Researcher: The target is a flagellar basal body-associated FliL family protein from Thiohalophilus sp.

Target sequence: MKPRVLFALLVPLLLAPPLWAEDEEDKSEAEEQAAPVVYTAMQPALVVNVNDKGRVRHMQVSVQLKLSDKTIEQYIQQYNPALRHELVMLLSDQPVKKLTSAQGKITLRDEALSALQKVMQEHIQLPAIEAVYFTEMVIQ

Starting nanobody: QVQLQESGGGLVQAGGSLRLSCAASGNIFREYVTGWYRQAPGKEREFVAAIMTNGITSYADSVKGRFTISRDNAKNTVYLQMNSLKPEDTAVYYCASGAGRYWGQGTQVTVSS

Modeller: Every structure and change in binding here is predicted by computation rather than measured.

Researcher: What does p.Ser58Thr do in the binder's CDR2?

Modeller: Predicted affinity decreases. Threonine rests against target Pro127 as serine does, but binder Thr53 loses its backbone hydrogen bond to target Ser68. The added methyl group may nudge the loop out of position. The starting design remains the incumbent.

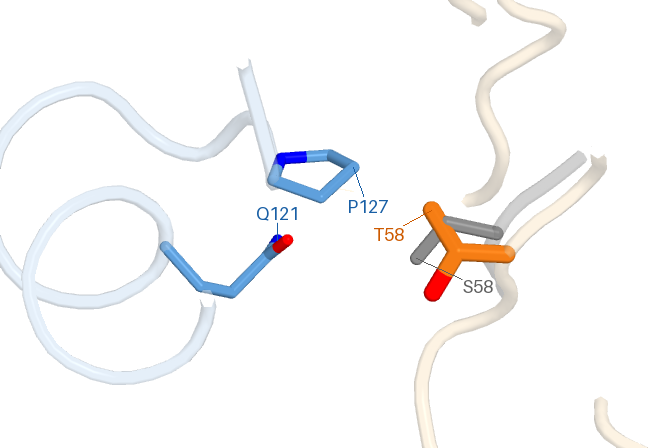
The p.Ser58Thr site, with the old side chain gray, the new one orange, and target Gln121 and Pro127 blue. The close-ups each come from a single predicted structure, whose polar contacts are dashed; the text goes by what most predictions agree on, which may be fewer bonds.

Researcher: And p.Phe29Val, in CDR1?

Modeller: It lowers predicted affinity. Neither residue makes steady contact with the target, yet the backbone bond from binder Thr53 to target Ser68 disappears again. Phenylalanine may support the binding loops from within, filling space that valine cannot.

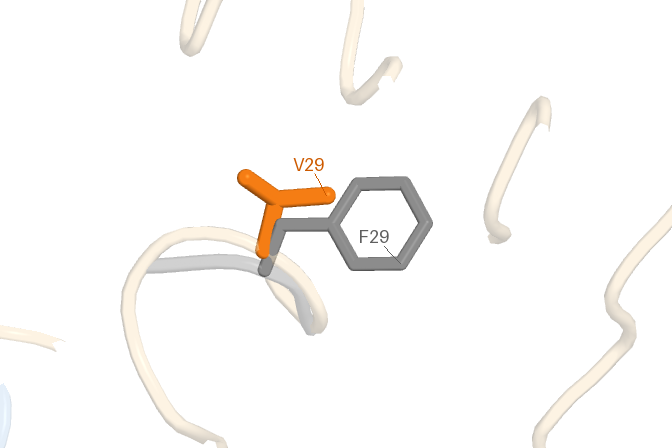
The p.Phe29Val site, with the old binder laid onto the new pose and no target residue near enough to draw.

Researcher: How does p.Ser58Lys fare?

Modeller: Predicted affinity falls sharply. Serine lies against target Pro127, whereas the lysine design cannot be placed reliably on the target. A long, charged chain may fit poorly there, but there are no trustworthy contacts to confirm it.

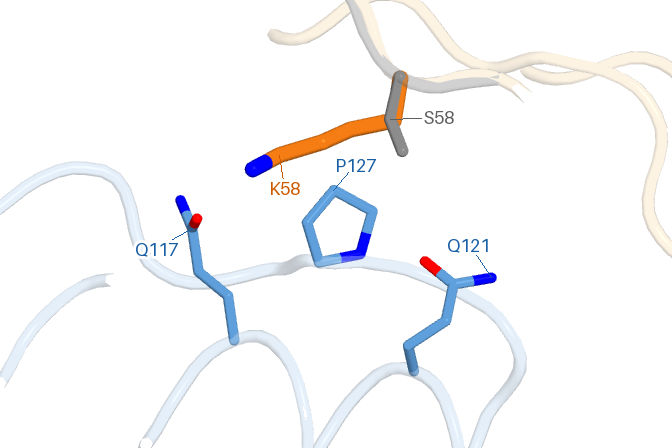
The p.Ser58Lys variant laid onto the earlier pose, with target Gln117, Gln121 and Pro127.

Researcher: What about p.Val33Thr in CDR1?

Modeller: There is a large decrease in predicted affinity. Valine touches target Leu126 and hydrogen-bonds through its backbone to target Asp69; with threonine, the pose is uncertain. The side chains are similar in shape, so the likely cost is putting a hydroxyl against a nonpolar leucine.

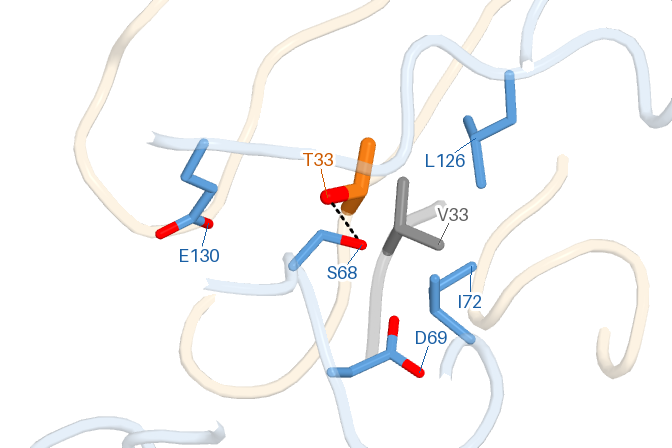
The p.Val33Thr site among target Ser68, Asp69, Ile72, Leu126 and Glu130.

Researcher: What happens with p.Thr53Leu in CDR2?

Modeller: Predicted affinity goes down. Threonine hydrogen-bonds to target Glu130 and the backbone of target Ser68, and its own backbone also bonds to Ser68. Leucine merely touches Ser68 and makes a backbone bond to Glu130. Binder Met52 gains contact with target Ile129, apparently too little to compensate.

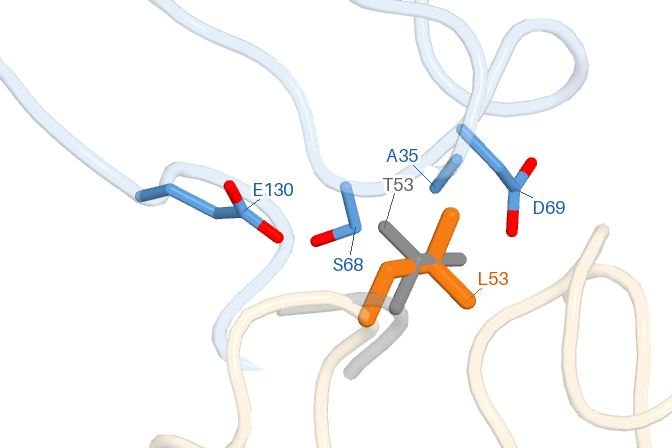
The p.Thr53Leu site with target Ala35, Ser68, Asp69 and Glu130.

Researcher: And p.Asn27His, in CDR1?

Modeller: Predicted affinity drops steeply. Asparagine only grazes target Gln33, and the histidine design has no dependable pose. So slight a contact does not explain so large a loss.

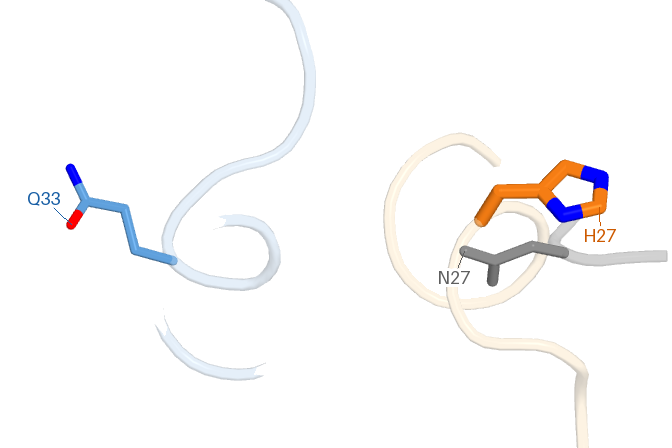
The p.Asn27His site beside target Gln33.

Researcher: What does p.Thr53Val do?

Modeller: Predicted affinity increases, and this design becomes the incumbent. Valine gives up threonine's side-chain hydrogen bonds but sits against target Ser68 and keeps the backbone bond to it. Binder Met52 also reaches target Ile129, though leucine brings that too. My inference is that a compact side chain, branched near the backbone like threonine, preserves the loop's geometry, while the hydroxyl is dispensable.

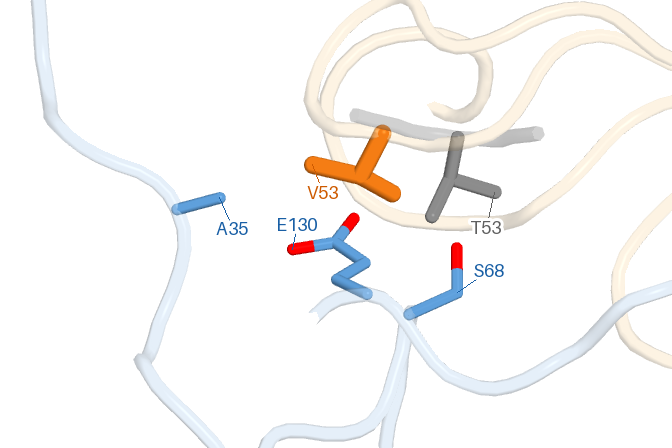
The p.Thr53Val site with target Ala35, Ser68 and Glu130.

Researcher: With Val53 carried forward, how does p.Ile56Arg in CDR2 compare?

Modeller: It decreases predicted affinity. Isoleucine brushes target Glu130, and arginine only skims target Leu113 and Glu130. Despite the opposite charges, no salt bridge appears, so the flexible side chain may earn little for being partly confined.

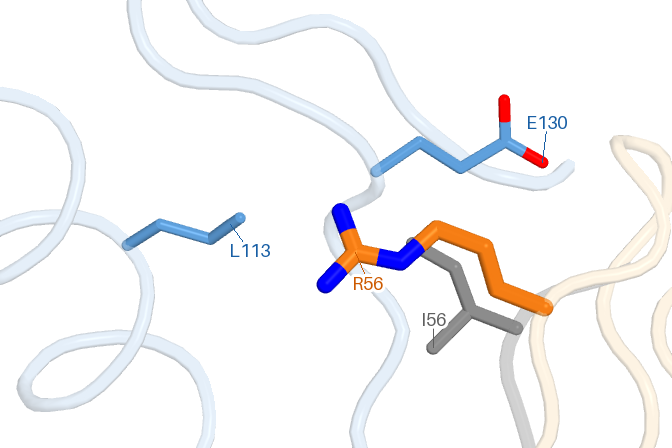
The p.Ile56Arg site with target Leu113 and Glu130.

Researcher: What about p.Ala50Met, at the start of CDR2?

Modeller: The loss in predicted affinity is large. Alanine makes faint contact with target Leu126 and Pro127, and methionine leaves the binder's placement unresolved. There may simply be no room for a longer side chain beneath that target loop.

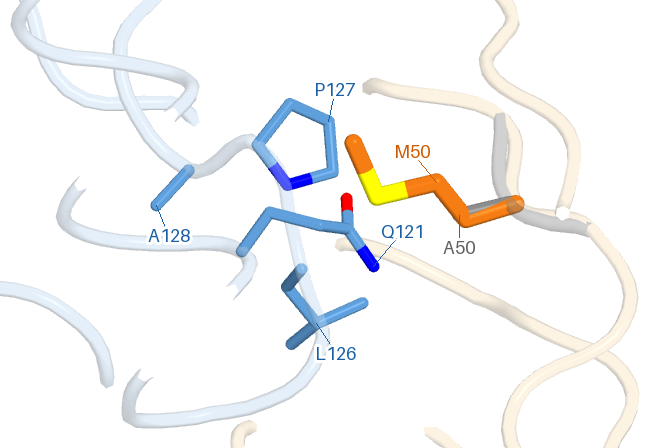
The p.Ala50Met variant laid onto the earlier pose, with target Gln121, Leu126, Pro127 and Ala128.

Researcher: And p.Ser58Leu?

Modeller: Predicted affinity decreases greatly. Serine's contact with target Pro127 gives way to an uncertain pose. Leucine might seem a natural partner for a proline ring, but nonpolar character is evidently not enough here.

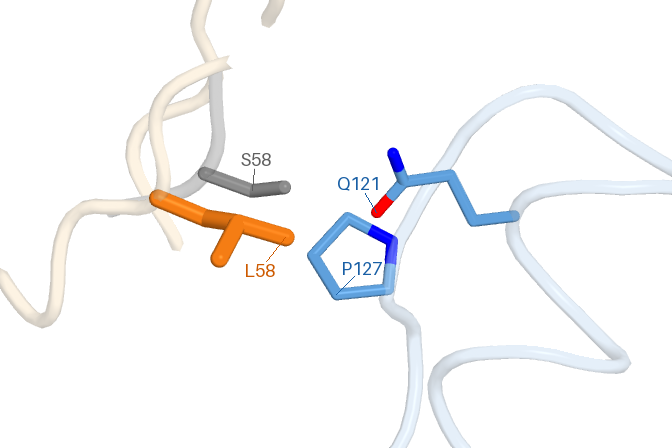
The p.Ser58Leu site with target Gln121 and Pro127.

Researcher: How about p.Ser58Arg?

Modeller: Predicted affinity declines, though less than with leucine. Arginine keeps the contact with target Pro127 and adds no other. Every replacement tried here is bigger than serine and does worse, suggesting that a small residue fits best. Size alone cannot explain the order, since arginine is the biggest.

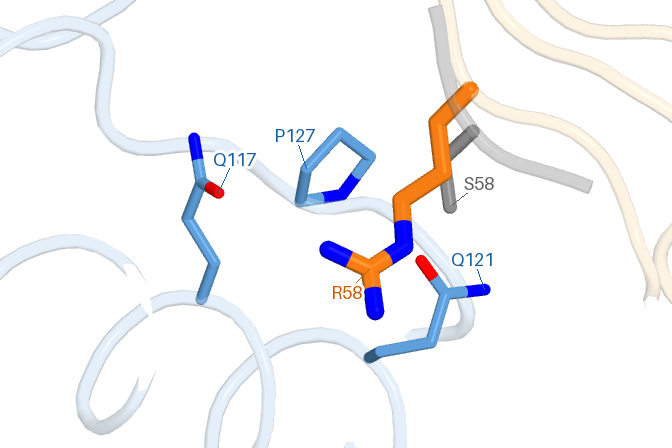
The p.Ser58Arg site with target Gln117, Gln121 and Pro127.

Researcher: What comes of p.Tyr32Pro in CDR1?

Modeller: A steep decrease in predicted affinity. The incumbent's tyrosine lies along target Asp69, Lys70 and Thr71, while the proline design finds no convincing placement. Proline removes the aromatic surface and restricts the backbone, which could also disturb neighbouring binder Val33.

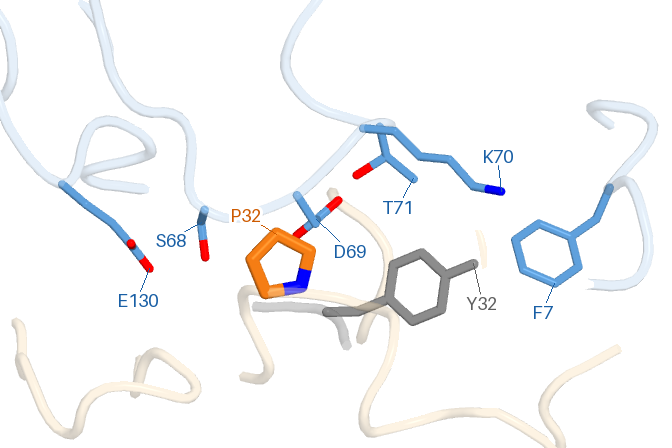
The p.Tyr32Pro variant laid onto the earlier pose, with target residues including Asp69, Lys70 and Thr71.

Researcher: And p.Tyr32Lys?

Modeller: Predicted affinity is lower. Of tyrosine's partners, lysine retains only target Thr71, and binder Gly98 in CDR3 loses its backbone hydrogen bond to that residue. A thin, flexible chain probably covers this patch less well than a ring.

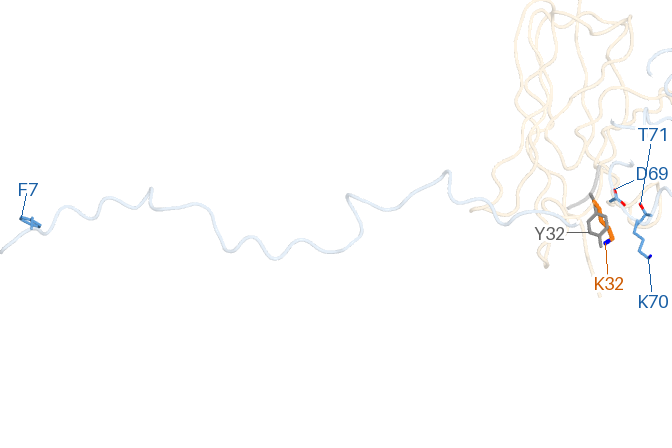
The p.Tyr32Lys site with target Phe7, Asp69, Lys70 and Thr71.

Researcher: What does p.Tyr32Trp do?

Modeller: It cuts predicted affinity sharply. Tryptophan keeps contact with target Asp69 but loses Lys70 and Thr71. The pose shifts, and binder Met52 parts from target Ile129. Being aromatic is not sufficient; the larger ring seems unable to sit where tyrosine does.

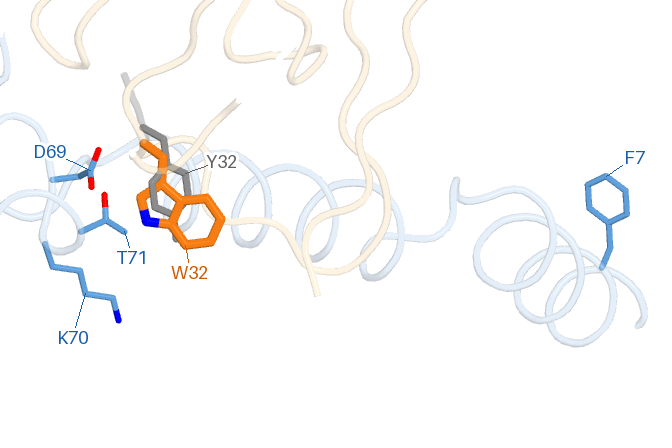
The p.Tyr32Trp site with target Phe7, Asp69, Lys70 and Thr71.

Researcher: How does p.Ile56Thr fare?

Modeller: Predicted affinity rises, making this the new incumbent. Isoleucine's marginal contact with target Glu130 goes, threonine makes no lasting contact, and binder Gly98 loses its backbone bond to target Thr71. The contacts do not explain the gain. A small polar residue may just suit this spot at the interface's edge.

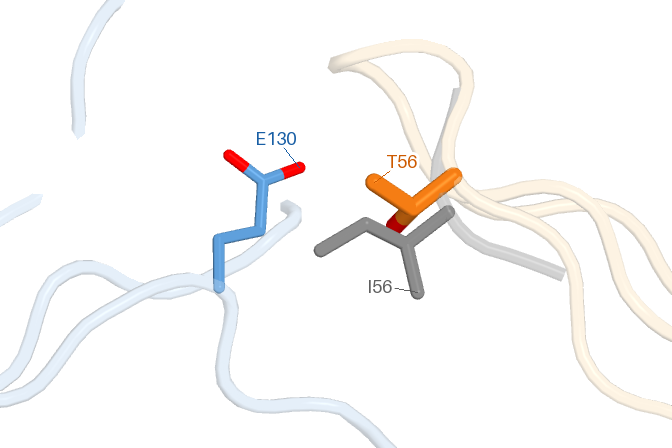
The p.Ile56Thr site with target Glu130.

Researcher: Which design is best overall?

Modeller: The one carrying p.Thr53Val/p.Ile56Thr. Its predicted affinity is far above that of the start, and its interface is modelled with confidence.

Final sequence: QVQLQESGGGLVQAGGSLRLSCAASGNIFREYVTGWYRQAPGKEREFVAAIMVNGTTSYADSVKGRFTISRDNAKNTVYLQMNSLKPEDTAVYYCASGAGRYWGQGTQVTVSS

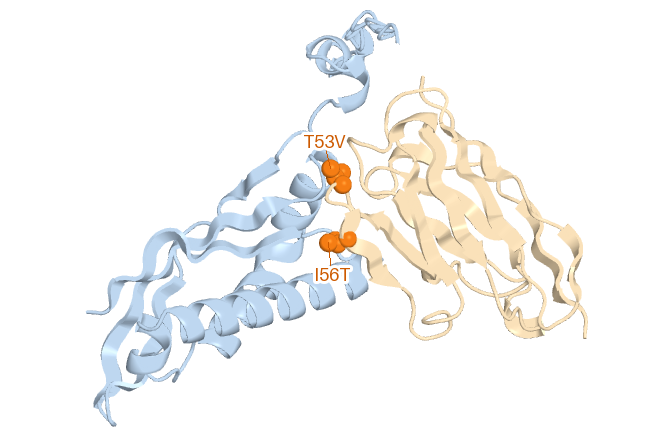
The final complex, with the target pale blue, the binder pale orange and the p.Thr53Val/p.Ile56Thr side chains as orange spheres.

Researcher: So what does this target want from a binder?

Modeller: The predictions favor a close fit to two target stretches, Ser68 to Tyr75 and Gln121 to Glu130, secured by backbone hydrogen bonds. In CDR1, binder Tyr32 covers target Asp69 to Thr71, while nonpolar binder Val33 meets target Leu126 and bonds through its backbone to Asp69. In CDR2, binder Met52 bridges target Ser68 and Pro127 to Glu130. The backbone of compact binder Val53 bonds to target Ser68 and Glu130, and that of binder Asn54 to Glu130. Small residues are preferred nearby in the binder: alanine at 50, threonine at 56 and serine at 58.

The binder's framework contributes too, with Tyr37 bonding to the backbone of target Gln125 and Phe47 lying against target Gln121 and Gln125. Binder Glu31 touches target Pro36, and binder Ala99 meets target Thr71 and Tyr75. These binder positions, like 52 and 54, are never varied, so their best side chains are unknown.

The predictions argue against added bulk at binder positions 50 and 58, leucine at 53, arginine at 56, threonine at 33, and proline, lysine or tryptophan at 32. They also favor keeping binder Asn27 and Phe29, where the mutations tried cost predicted affinity despite little or no direct contact with the target.